Engineer: Which surface of the target, a BON domain-containing protein from Hyphomicrobiales, does this antibody Fv cover?

Analyst: A helix, neighbouring strands and loops, and both ends of the chain. All structures and binding changes here come from a computational model, not from measurement.

Engineer: The target sequence is: MGALRHSIDQATAIQKDFEEAYANESGVVGIGISLNDKHDDLAINVQVSKQAIVQKLPKKFDGLDVVVDVVGAVRTF

The starting heavy (HC) and light (LC) chains, each numbered sequentially, are: VH: EVQLQQSGAELVRPGASVKLSCKASGYGVTRYAIHWVKQTPVHGLEWIGAIRLNNGETVYNQKFKGKATLTADISSTTAYMELRSLTSEDSAVYFCISKKNNWILDYWGQGTTLTVSS VL: DIVMTQSPSSLAVSAGEKVTLSCKSSQSLLGRRKYIYYLAWYQQKPGLSPTLLIYWGLYRYSGVPDRFTGSGSGTDFTLTITSVQAEDLAVYYCKQDQDGLTFGGGTKLEIK

Here is the predicted structure of the unmutated complex.
């Protein structure tokens, strides 16, 4: 509800750049948009297959936080 | 960004089959699934199922198993839905929808009207 | 399966009036993170595809007028239109996408 620092259109453009850099990284199984930990902005959400992959990902990208979820295989559409 | 172009209206007889198409274009479109939805005045919007363009993996609403078959052609970034053994209950507008991994943005095709008539 | 129930099924109001549309789900739509609900609101004008108004239950999509507001949590969600205009004539749908896609039955809004 509150004012997020990025619009969804801005975040989606940054997500495109992130995907170009990281979509083929081993163990990355999904990339999308979420909220940052403070809930005051959108964030890049990366789904990874193993905890060890988290350390290979940046904490920020083009002004968005990068939040990472460890998941098994990609499970949903 | 992502654009979905659906095939044109169909007028078909009961008992026949029809194959509807949904051509996707845009950056990274093969990473995402194409969902299909049926719209009628009686039942509103009903989800049929989804297919991933990059590998052909499918999931179906149980109500539509046996009626609908989803396929994809990666090289043309086109999803297909075949509806078999058509009856008047299959007359509807059918939409395809492209969804990204975190499901914020849905890109809708323009809809295909199917009329099943004797 | 998640069942979505919308109310009312239809209503007619005068331009400038406030309307409140209800959408209820059979189970919580809360995502992995607080303030993310897998609930969206769509507007469908006659003859057109649905267009997105509200995502994650609460957030207005780009370009959507300020008079449209999403609120609620968990299983109970509301779309409010604070000053209805003639162009708002449409059917409004809520949709969950936590598990498959399920739409509510829709609310038809008419302007007197």
């Amino acid at each position: 509800m509150g004012a997020l620092r990025h619009s969804i259109d801005q975040a989606t453009a940054i997500q495109k750049d992130f995907e170009e850099a990281y979509a083929n990284e081993s163990g990355v199984v999904g990339i999308g948009i979420s909220l940052n930990d403070k809930h005051d902005d959108l964030a890049i959400n990366v789904q990874v297959s193993k905890q060890a992959i988290v350390q290979k990902l940046p904490k920020k990208f083009d002004g968005l936080d990068v939040v990472v979820d460890v998941v098994g295989a990609v499970r949903t559409f | 960004e992502v654009q979905l172009q659906q095939s044109g209206a169909e007028l078909v007889r009961p008992g026949a089959s029809v194959k509807l198409s949904c051509k996707a274009s845009g950056y990274g479109v093969t990473r995402y699934a194409i969902h299909w939805v049926k719209q009628t005045p009686v039942h509103g919007l009903e989800w049929i199922g989804a297919i991933r363009l990059n590998n052909g993996e499918t999931v179906y609403n149980q109500k539509f198993k046996g009626k609908a078959t989803l396929t994809a052609d990666i090289s043309s970034t086109t999803a297909y839905m075949e509806l078999r053994s058509l009856t008047s209950e299959d007359s509807a507008v059918y939409f395809c929808i492209s969804k990204k991994n975190n499901w914020i943005l849905d890109y809708w095709g323009q809809g295909t009207t199917l009329t099943v008539s004797s | 399966d998640i069942v979505m129930t919308q109310s009312p099924s239809s209503l007619a109001v005068s331009a400038g009036e406030k309307v409140t549309l209800s959408c209820k789900s059979s189970q919580s739509l809360l995502g992995r993170r607080k303030y993310i609900y897998y609930l969206a609101w769509y507007q469908q004008k006659p003859g057109l595809s649905p267009t997105l108004l509200i995502y994650w239950g609460l957030y207005r999509y780009s370009g959507v007028p300020d008079r449209f507001t999403g609120s609620g949590s968990g299983t109970d969600f509301t779309l409010t239109i604070t000053s209805v205009q003639a162009e708002d004539l449409a059917v409004y749908y809520c949709k969950q996408d936590q598990d498959g896609l399920t739409f509510g039955g829709g609310t038809k809004l008419e302007i007197k």

The first trial combines HC p.Arg31His, LC p.Arg33His and LC p.Leu58Ile. HC Arg31 grazes target Glu19 and Ala23, and LC Leu58 grazes target Met1. LC Arg33 contacts target Ser34 and Val67 and forms salt bridges with Asp37 and Asp69. Is this variant going to bind worse?

Analyst: Yes, far worse by prediction, with no reliable placement on the target. Shorter, mostly neutral histidine probably cannot keep those salt bridges, but no single substitution can be blamed.

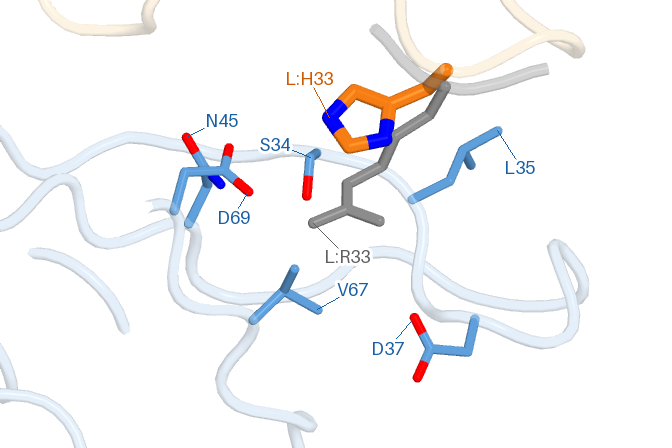
LC p.Arg33His near target Ser34, Asp37 and Asp69, with the old side chain gray, the new orange and the target blue. These views use one predicted model apiece and draw its polar contacts as dashes; the description keeps to bonds found in a majority of the models.

Engineer: HC Lys100 just brushes target Gln15. Can p.Lys100Trp be regarded as beneficial?

Analyst: No, it is predicted to be inconsequential. Tryptophan finds no lasting contact, so its bulk apparently goes unused.

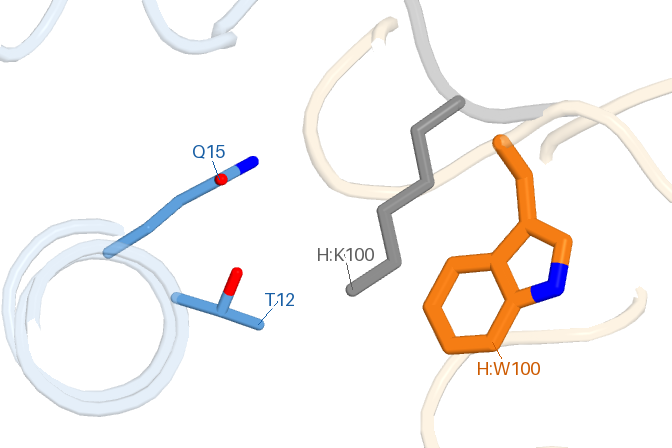
HC p.Lys100Trp near target Thr12 and Gln15.

Engineer: HC Asn101 hydrogen-bonds to the backbone of target Ile31. Should I worry that p.Asn101Gln might wreck binding?

Analyst: No, it is expected to enhance binding, and it enters the incumbent, our best design so far. Glutamine hydrogen-bonds to target Glu19 and, through its backbone, to Gln15. HC Asn102 gains a bond to target Thr12, and HC Trp103 settles against target Gly30 and Ile31. The longer amide seems to reseat the loop.

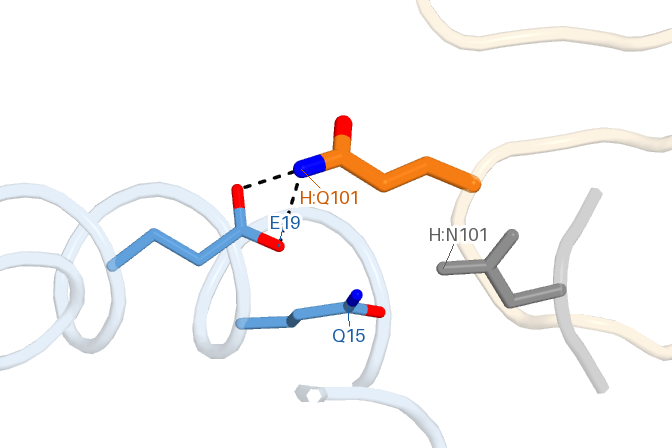
HC p.Asn101Gln near target Gln15 and Glu19, with the old binder laid onto the new pose.

Engineer: Next come HC p.Arg52Gly, HC p.Glu57Val and LC p.Tyr59Phe together. HC Arg52 lies against target Thr76 and Phe77, HC Glu57 against Phe77, and LC Tyr59 against target Leu4. Is this a worse binder than the incumbent?

Analyst: Yes, it is modelled as worse. LC Phe59 adds target Met1 and Leu35, and HC Val57 keeps target Phe77, but glycine scarcely reaches it. A looser hold on the target's tail may be responsible, though the substitutions are not separated.

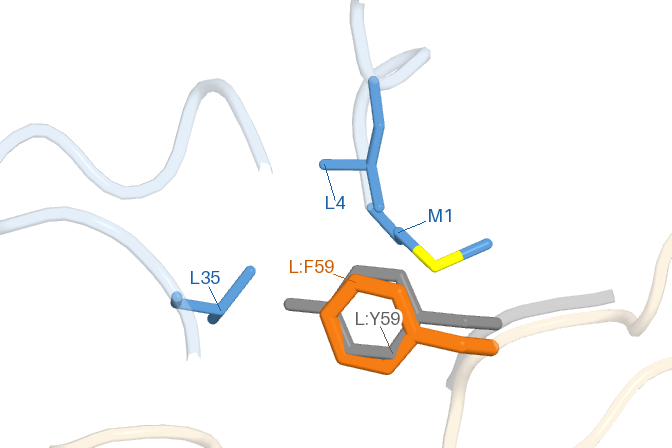
LC p.Tyr59Phe near target Met1, Leu4 and Leu35.

Engineer: Does HC p.Arg52His alone, at that contact with target Thr76 and Phe77, make a better binder?

Analyst: No, a worse one in the prediction. Histidine touches target Phe77 and bonds to the Thr76 backbone, but HC Gln101 and Asn102 lose their bonds to target Gln15 and Thr12. Arginine's length may help keep the whole heavy chain seated.

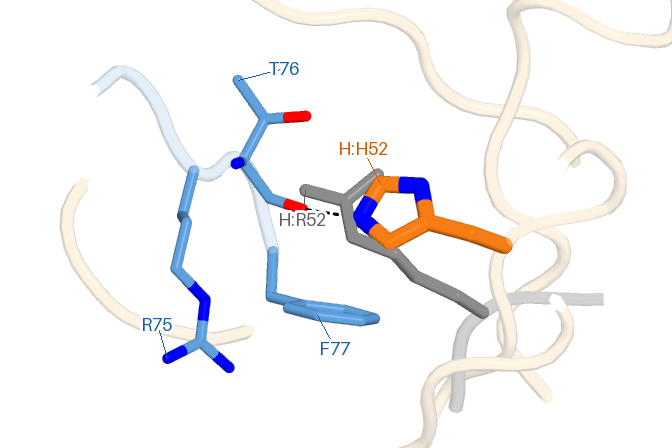
HC p.Arg52His near target Arg75, Thr76 and Phe77.

Engineer: LC Trp56 covers target Ile33, Ser34, Leu35 and Leu42. Relative to the incumbent, is p.Trp56Val tighter or looser?

Analyst: Looser, as computed. Valine holds none of those contacts. It is hydrophobic too, but probably too small to span this largely nonpolar patch.

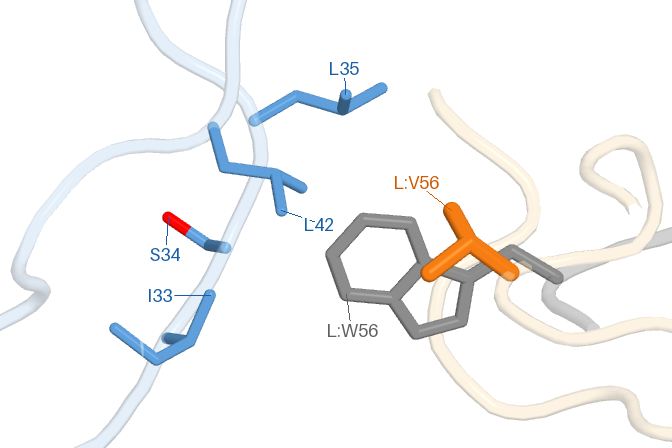
LC p.Trp56Val near target Ile33, Ser34, Leu35 and Leu42.

Engineer: LC Tyr35 rests against target His39. Is p.Tyr35Val going to bind worse?

Analyst: Yes, it is predicted to be far worse. Valine still touches target His39 and adds Leu35, so local contacts hardly explain it. The heavy chain's bonds to target Gln15 and Thr12 disappear, suggesting that the ring supports the overall fit.

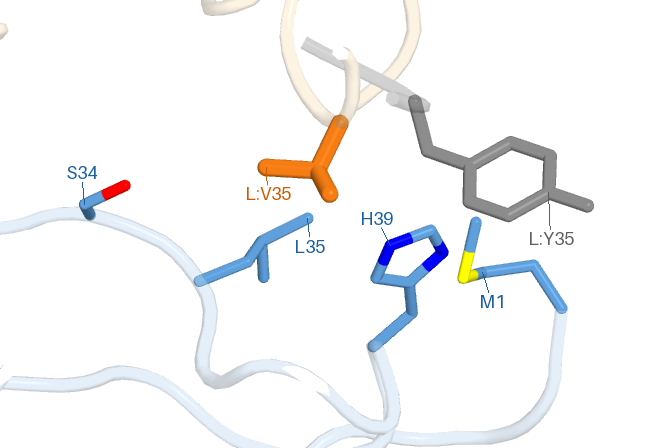
LC p.Tyr35Val near target Leu35 and His39.

Engineer: HC Asn102 hydrogen-bonds to target Thr12 and touches Ile33. Is p.Asn102Gly beneficial?

Analyst: No, it is modelled as detrimental. Glycine pairs backbone to backbone with target Ile33 but loses the Thr12 bond, while HC Trp103 leaves target Gly30 and Ile31. The small amide probably anchors this loop.

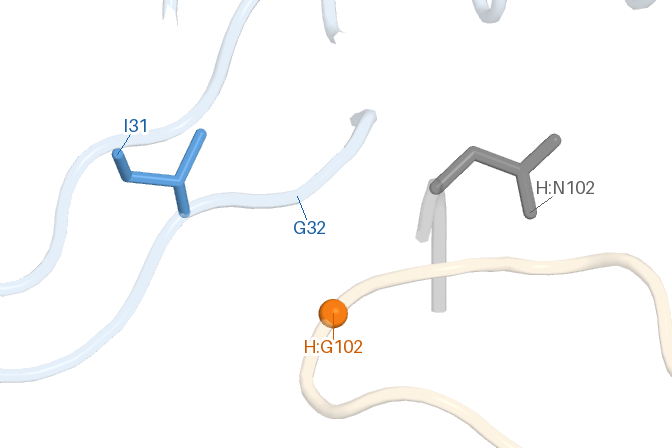
HC p.Asn102Gly near target Ile31 and Gly32, with the old binder laid onto the new pose.

Engineer: LC Tyr55, in the framework, lightly touches target Leu4, Ile8 and Leu42. I'm worried p.Tyr55Arg might wreck binding. Should I be?

Analyst: Yes, binding is predicted to worsen greatly, and the complex has no dependable arrangement. A positive charge among these nonpolar side chains is probably costly.

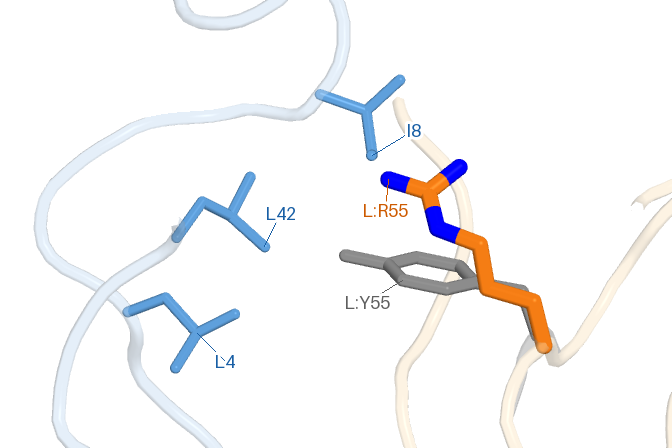
LC p.Tyr55Arg near target Leu4, Ile8 and Leu42, with the variant laid onto the earlier pose.

Engineer: Consider HC p.Arg52Lys, LC p.Tyr38Arg and LC p.Tyr55Lys together. HC Arg52 contacts target Thr76 and Phe77, LC Tyr38 meets target Arg75, and LC Tyr55 borders that nonpolar patch. Is this worse than the incumbent?

Analyst: Yes, far worse in the model, and its placement is uncertain. LC Lys55 again brings charge to the patch, and LC Arg38 could repel target Arg75, but their shares are unknown.

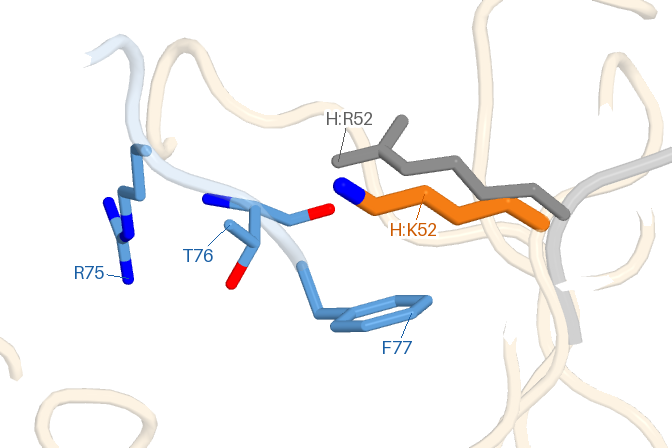
HC p.Arg52Lys near target Arg75, Thr76 and Phe77, with the variant laid onto the earlier pose.

Engineer: HC Leu105 sits against target Ile8. Does p.Leu105Gln make a better binder?

Analyst: Yes, by prediction, and it joins the incumbent. Glutamine keeps target Ile8, while LC Ile36 gains target Ser34 and LC Tyr59 gains target Leu35. A small shift in fit may help, though the contacts give no clear cause.

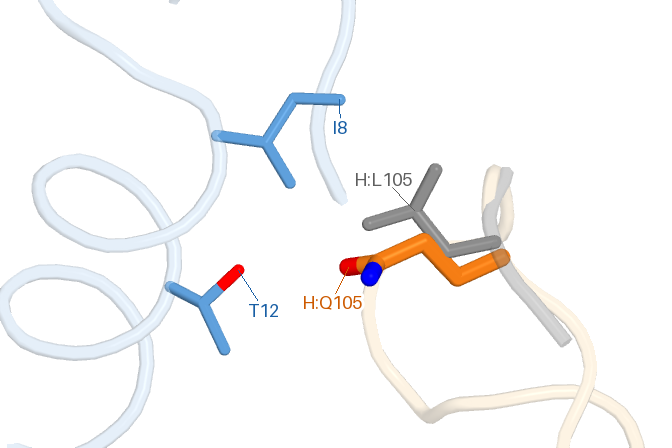
HC p.Leu105Gln near target Ile8 and Thr12.

Engineer: LC Arg33 hydrogen-bonds to target Ser34, touches Val67 and pairs with Asp69. Is p.Arg33Asn tighter or looser?

Analyst: Far looser, as modelled. Asparagine makes no stable contact. As with the earlier histidine variant, this suggests the acidic site needs both reach and positive charge.

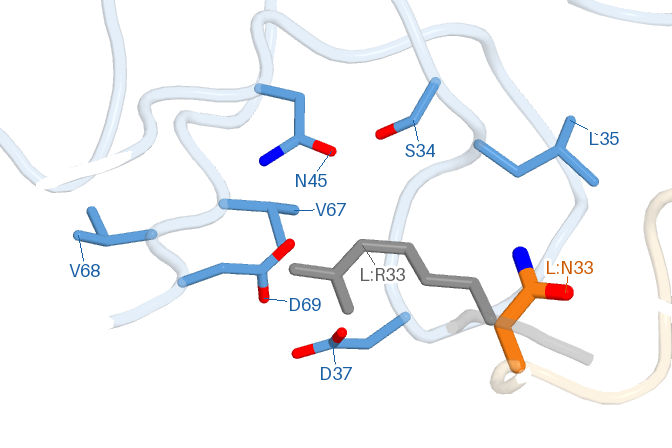
LC p.Arg33Asn near target Ser34, Val67 and Asp69.

Engineer: LC Tyr61 leans on target Ile8. Is p.Tyr61Asp going to bind worse?

Analyst: No, it is predicted to bind better and is carried forward. Aspartate only skims target Ile8, which HC Asn102 now reaches. The ring appears dispensable, but the contacts leave the gain largely unexplained.

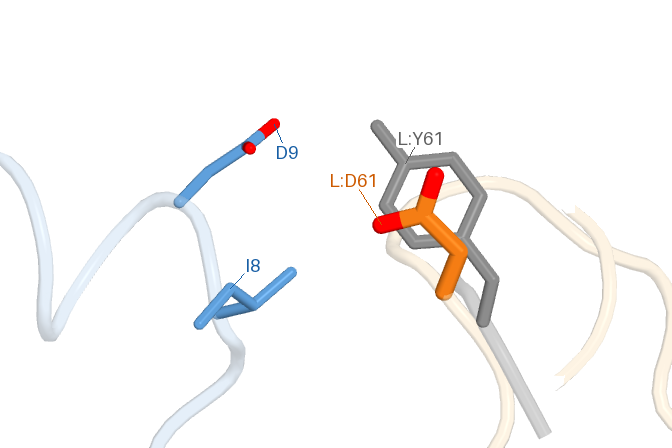
LC p.Tyr61Asp near target Ile8 and Asp9.

Engineer: LC Ile36 contacts target Leu35. Can p.Ile36Gln be regarded as beneficial?

Analyst: No, its computed effect is negligible, so the incumbent stays. Glutamine touches target Ser34 and bonds to the Leu35 backbone, perhaps only making up for lost nonpolar contact.

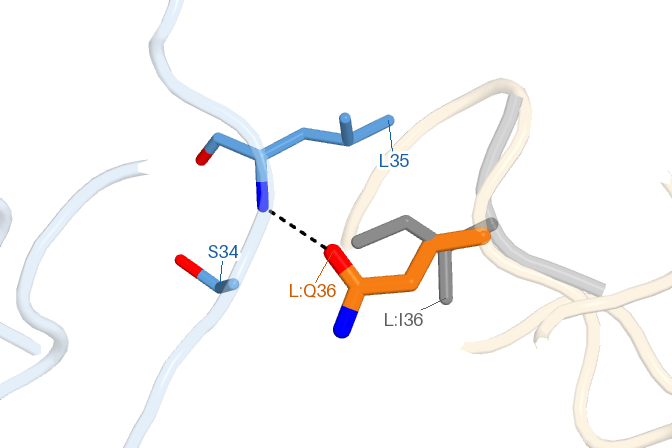
LC p.Ile36Gln near target Ser34 and Leu35.

Engineer: LC Tyr38 has no persistent target contact in the current incumbent. Should p.Tyr38Asn worry me?

Analyst: No, it seems to leave predicted binding alone, and is not kept. Asparagine makes no lasting contact either, which probably explains the tolerance.

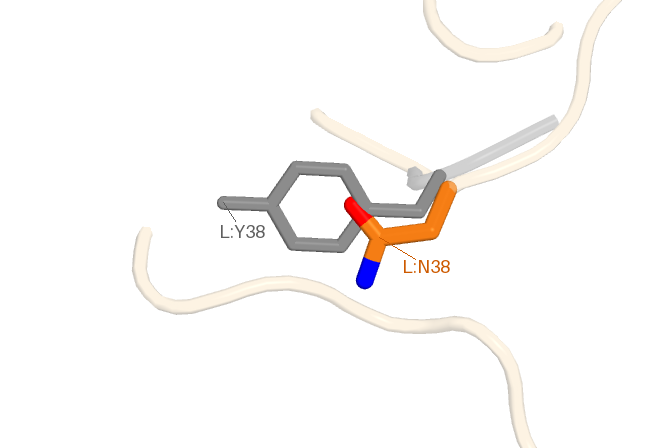
LC p.Tyr38Asn, with no target residue close enough to draw.

Engineer: HC Asn102 now touches target Ile8 and Ile33 and bonds to Thr12 and the Ile33 backbone. Is the binder worse than the incumbent after p.Asn102Phe?

Analyst: Yes, it is expected to bind far worse. Phenylalanine lies against target Gln47 and Val74 instead, and HC Gln101 and Trp103 lose contacts. Like glycine, it lacks the amide, and its bulk probably displaces the loop too.

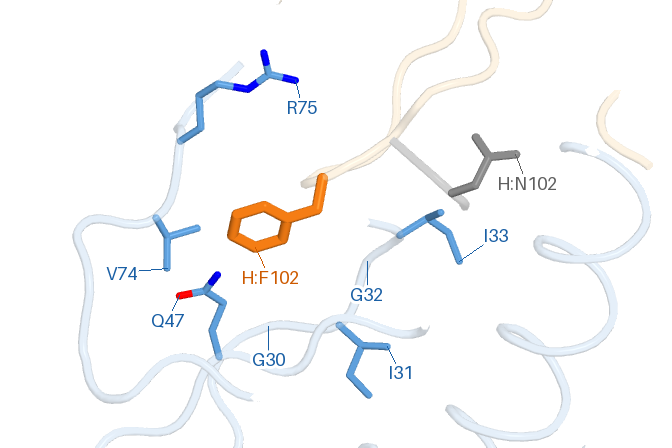
HC p.Asn102Phe near target Ile33, Gln47 and Val74, with the old binder laid onto the new pose.

Engineer: Take HC p.Lys99Pro, LC p.Ile36Gln and LC p.Ser62Asp together. HC Lys99 has no regular target contact, LC Ile36 touches target Leu35, and LC Ser62 brushes target Ser7, Ile8 and Asp9. Do they make a better binder?

Analyst: Yes, in the prediction, and all are kept. LC Asp62 meets target Ser7 and Ile8 and bonds to the backbone of Ile8 and Asp9, plausibly capping the helix's start despite Asp9's like charge. LC Gln36 again bonds to the target Leu35 backbone. HC Pro99 makes no steady contact but may stiffen its loop. Since p.Ile36Gln alone changes little, the others or the combination probably matter.

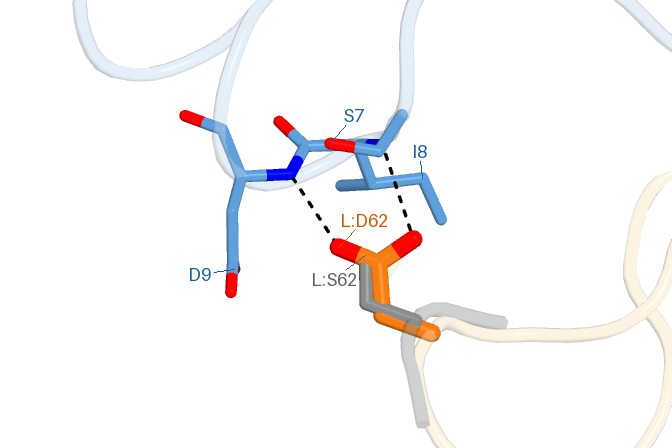
LC p.Ser62Asp near target Ser7, Ile8 and Asp9.

Engineer: Which design is best overall?

Analyst: That one, with a confidently modelled interface and far better predicted binding than the start. It carries HC p.Lys99Pro, p.Asn101Gln and p.Leu105Gln, plus LC p.Ile36Gln, p.Tyr61Asp and p.Ser62Asp.

Its sequence is: VH: EVQLQQSGAELVRPGASVKLSCKASGYGVTRYAIHWVKQTPVHGLEWIGAIRLNNGETVYNQKFKGKATLTADISSTTAYMELRSLTSEDSAVYFCISPKQNWIQDYWGQGTTLTVSS VL: DIVMTQSPSSLAVSAGEKVTLSCKSSQSLLGRRKYQYYLAWYQQKPGLSPTLLIYWGLYRDDGVPDRFTGSGSGTDFTLTITSVQAEDLAVYYCKQDQDGLTFGGGTKLEIK

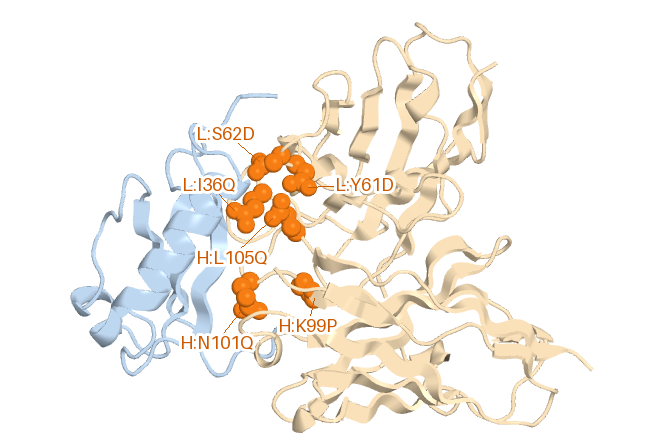
The final complex, with the target pale blue, the binder pale orange and the changed side chains as orange spheres.

Engineer: What does this target want from a binder?

Analyst: The predictions favor a long cation, LC Arg33, at target Asp69, and a broad aromatic, LC Trp56, over target Ile33, Leu35 and Leu42. They favor keeping LC Tyr35 by target His39, LC Tyr55 by target Ile8, and HC Arg52 at target Phe77. Along the helix they prefer amides, with HC Gln101, Asn102 and Gln105 meeting target Gln15, Thr12 and Ile8 respectively. Aspartate suits LC position 61, and possibly 62. They disfavor shortening the arginine or aromatic anchors, putting positive charge at LC position 55, and either removing the side chain of HC Asn102 or replacing it with a bulky ring.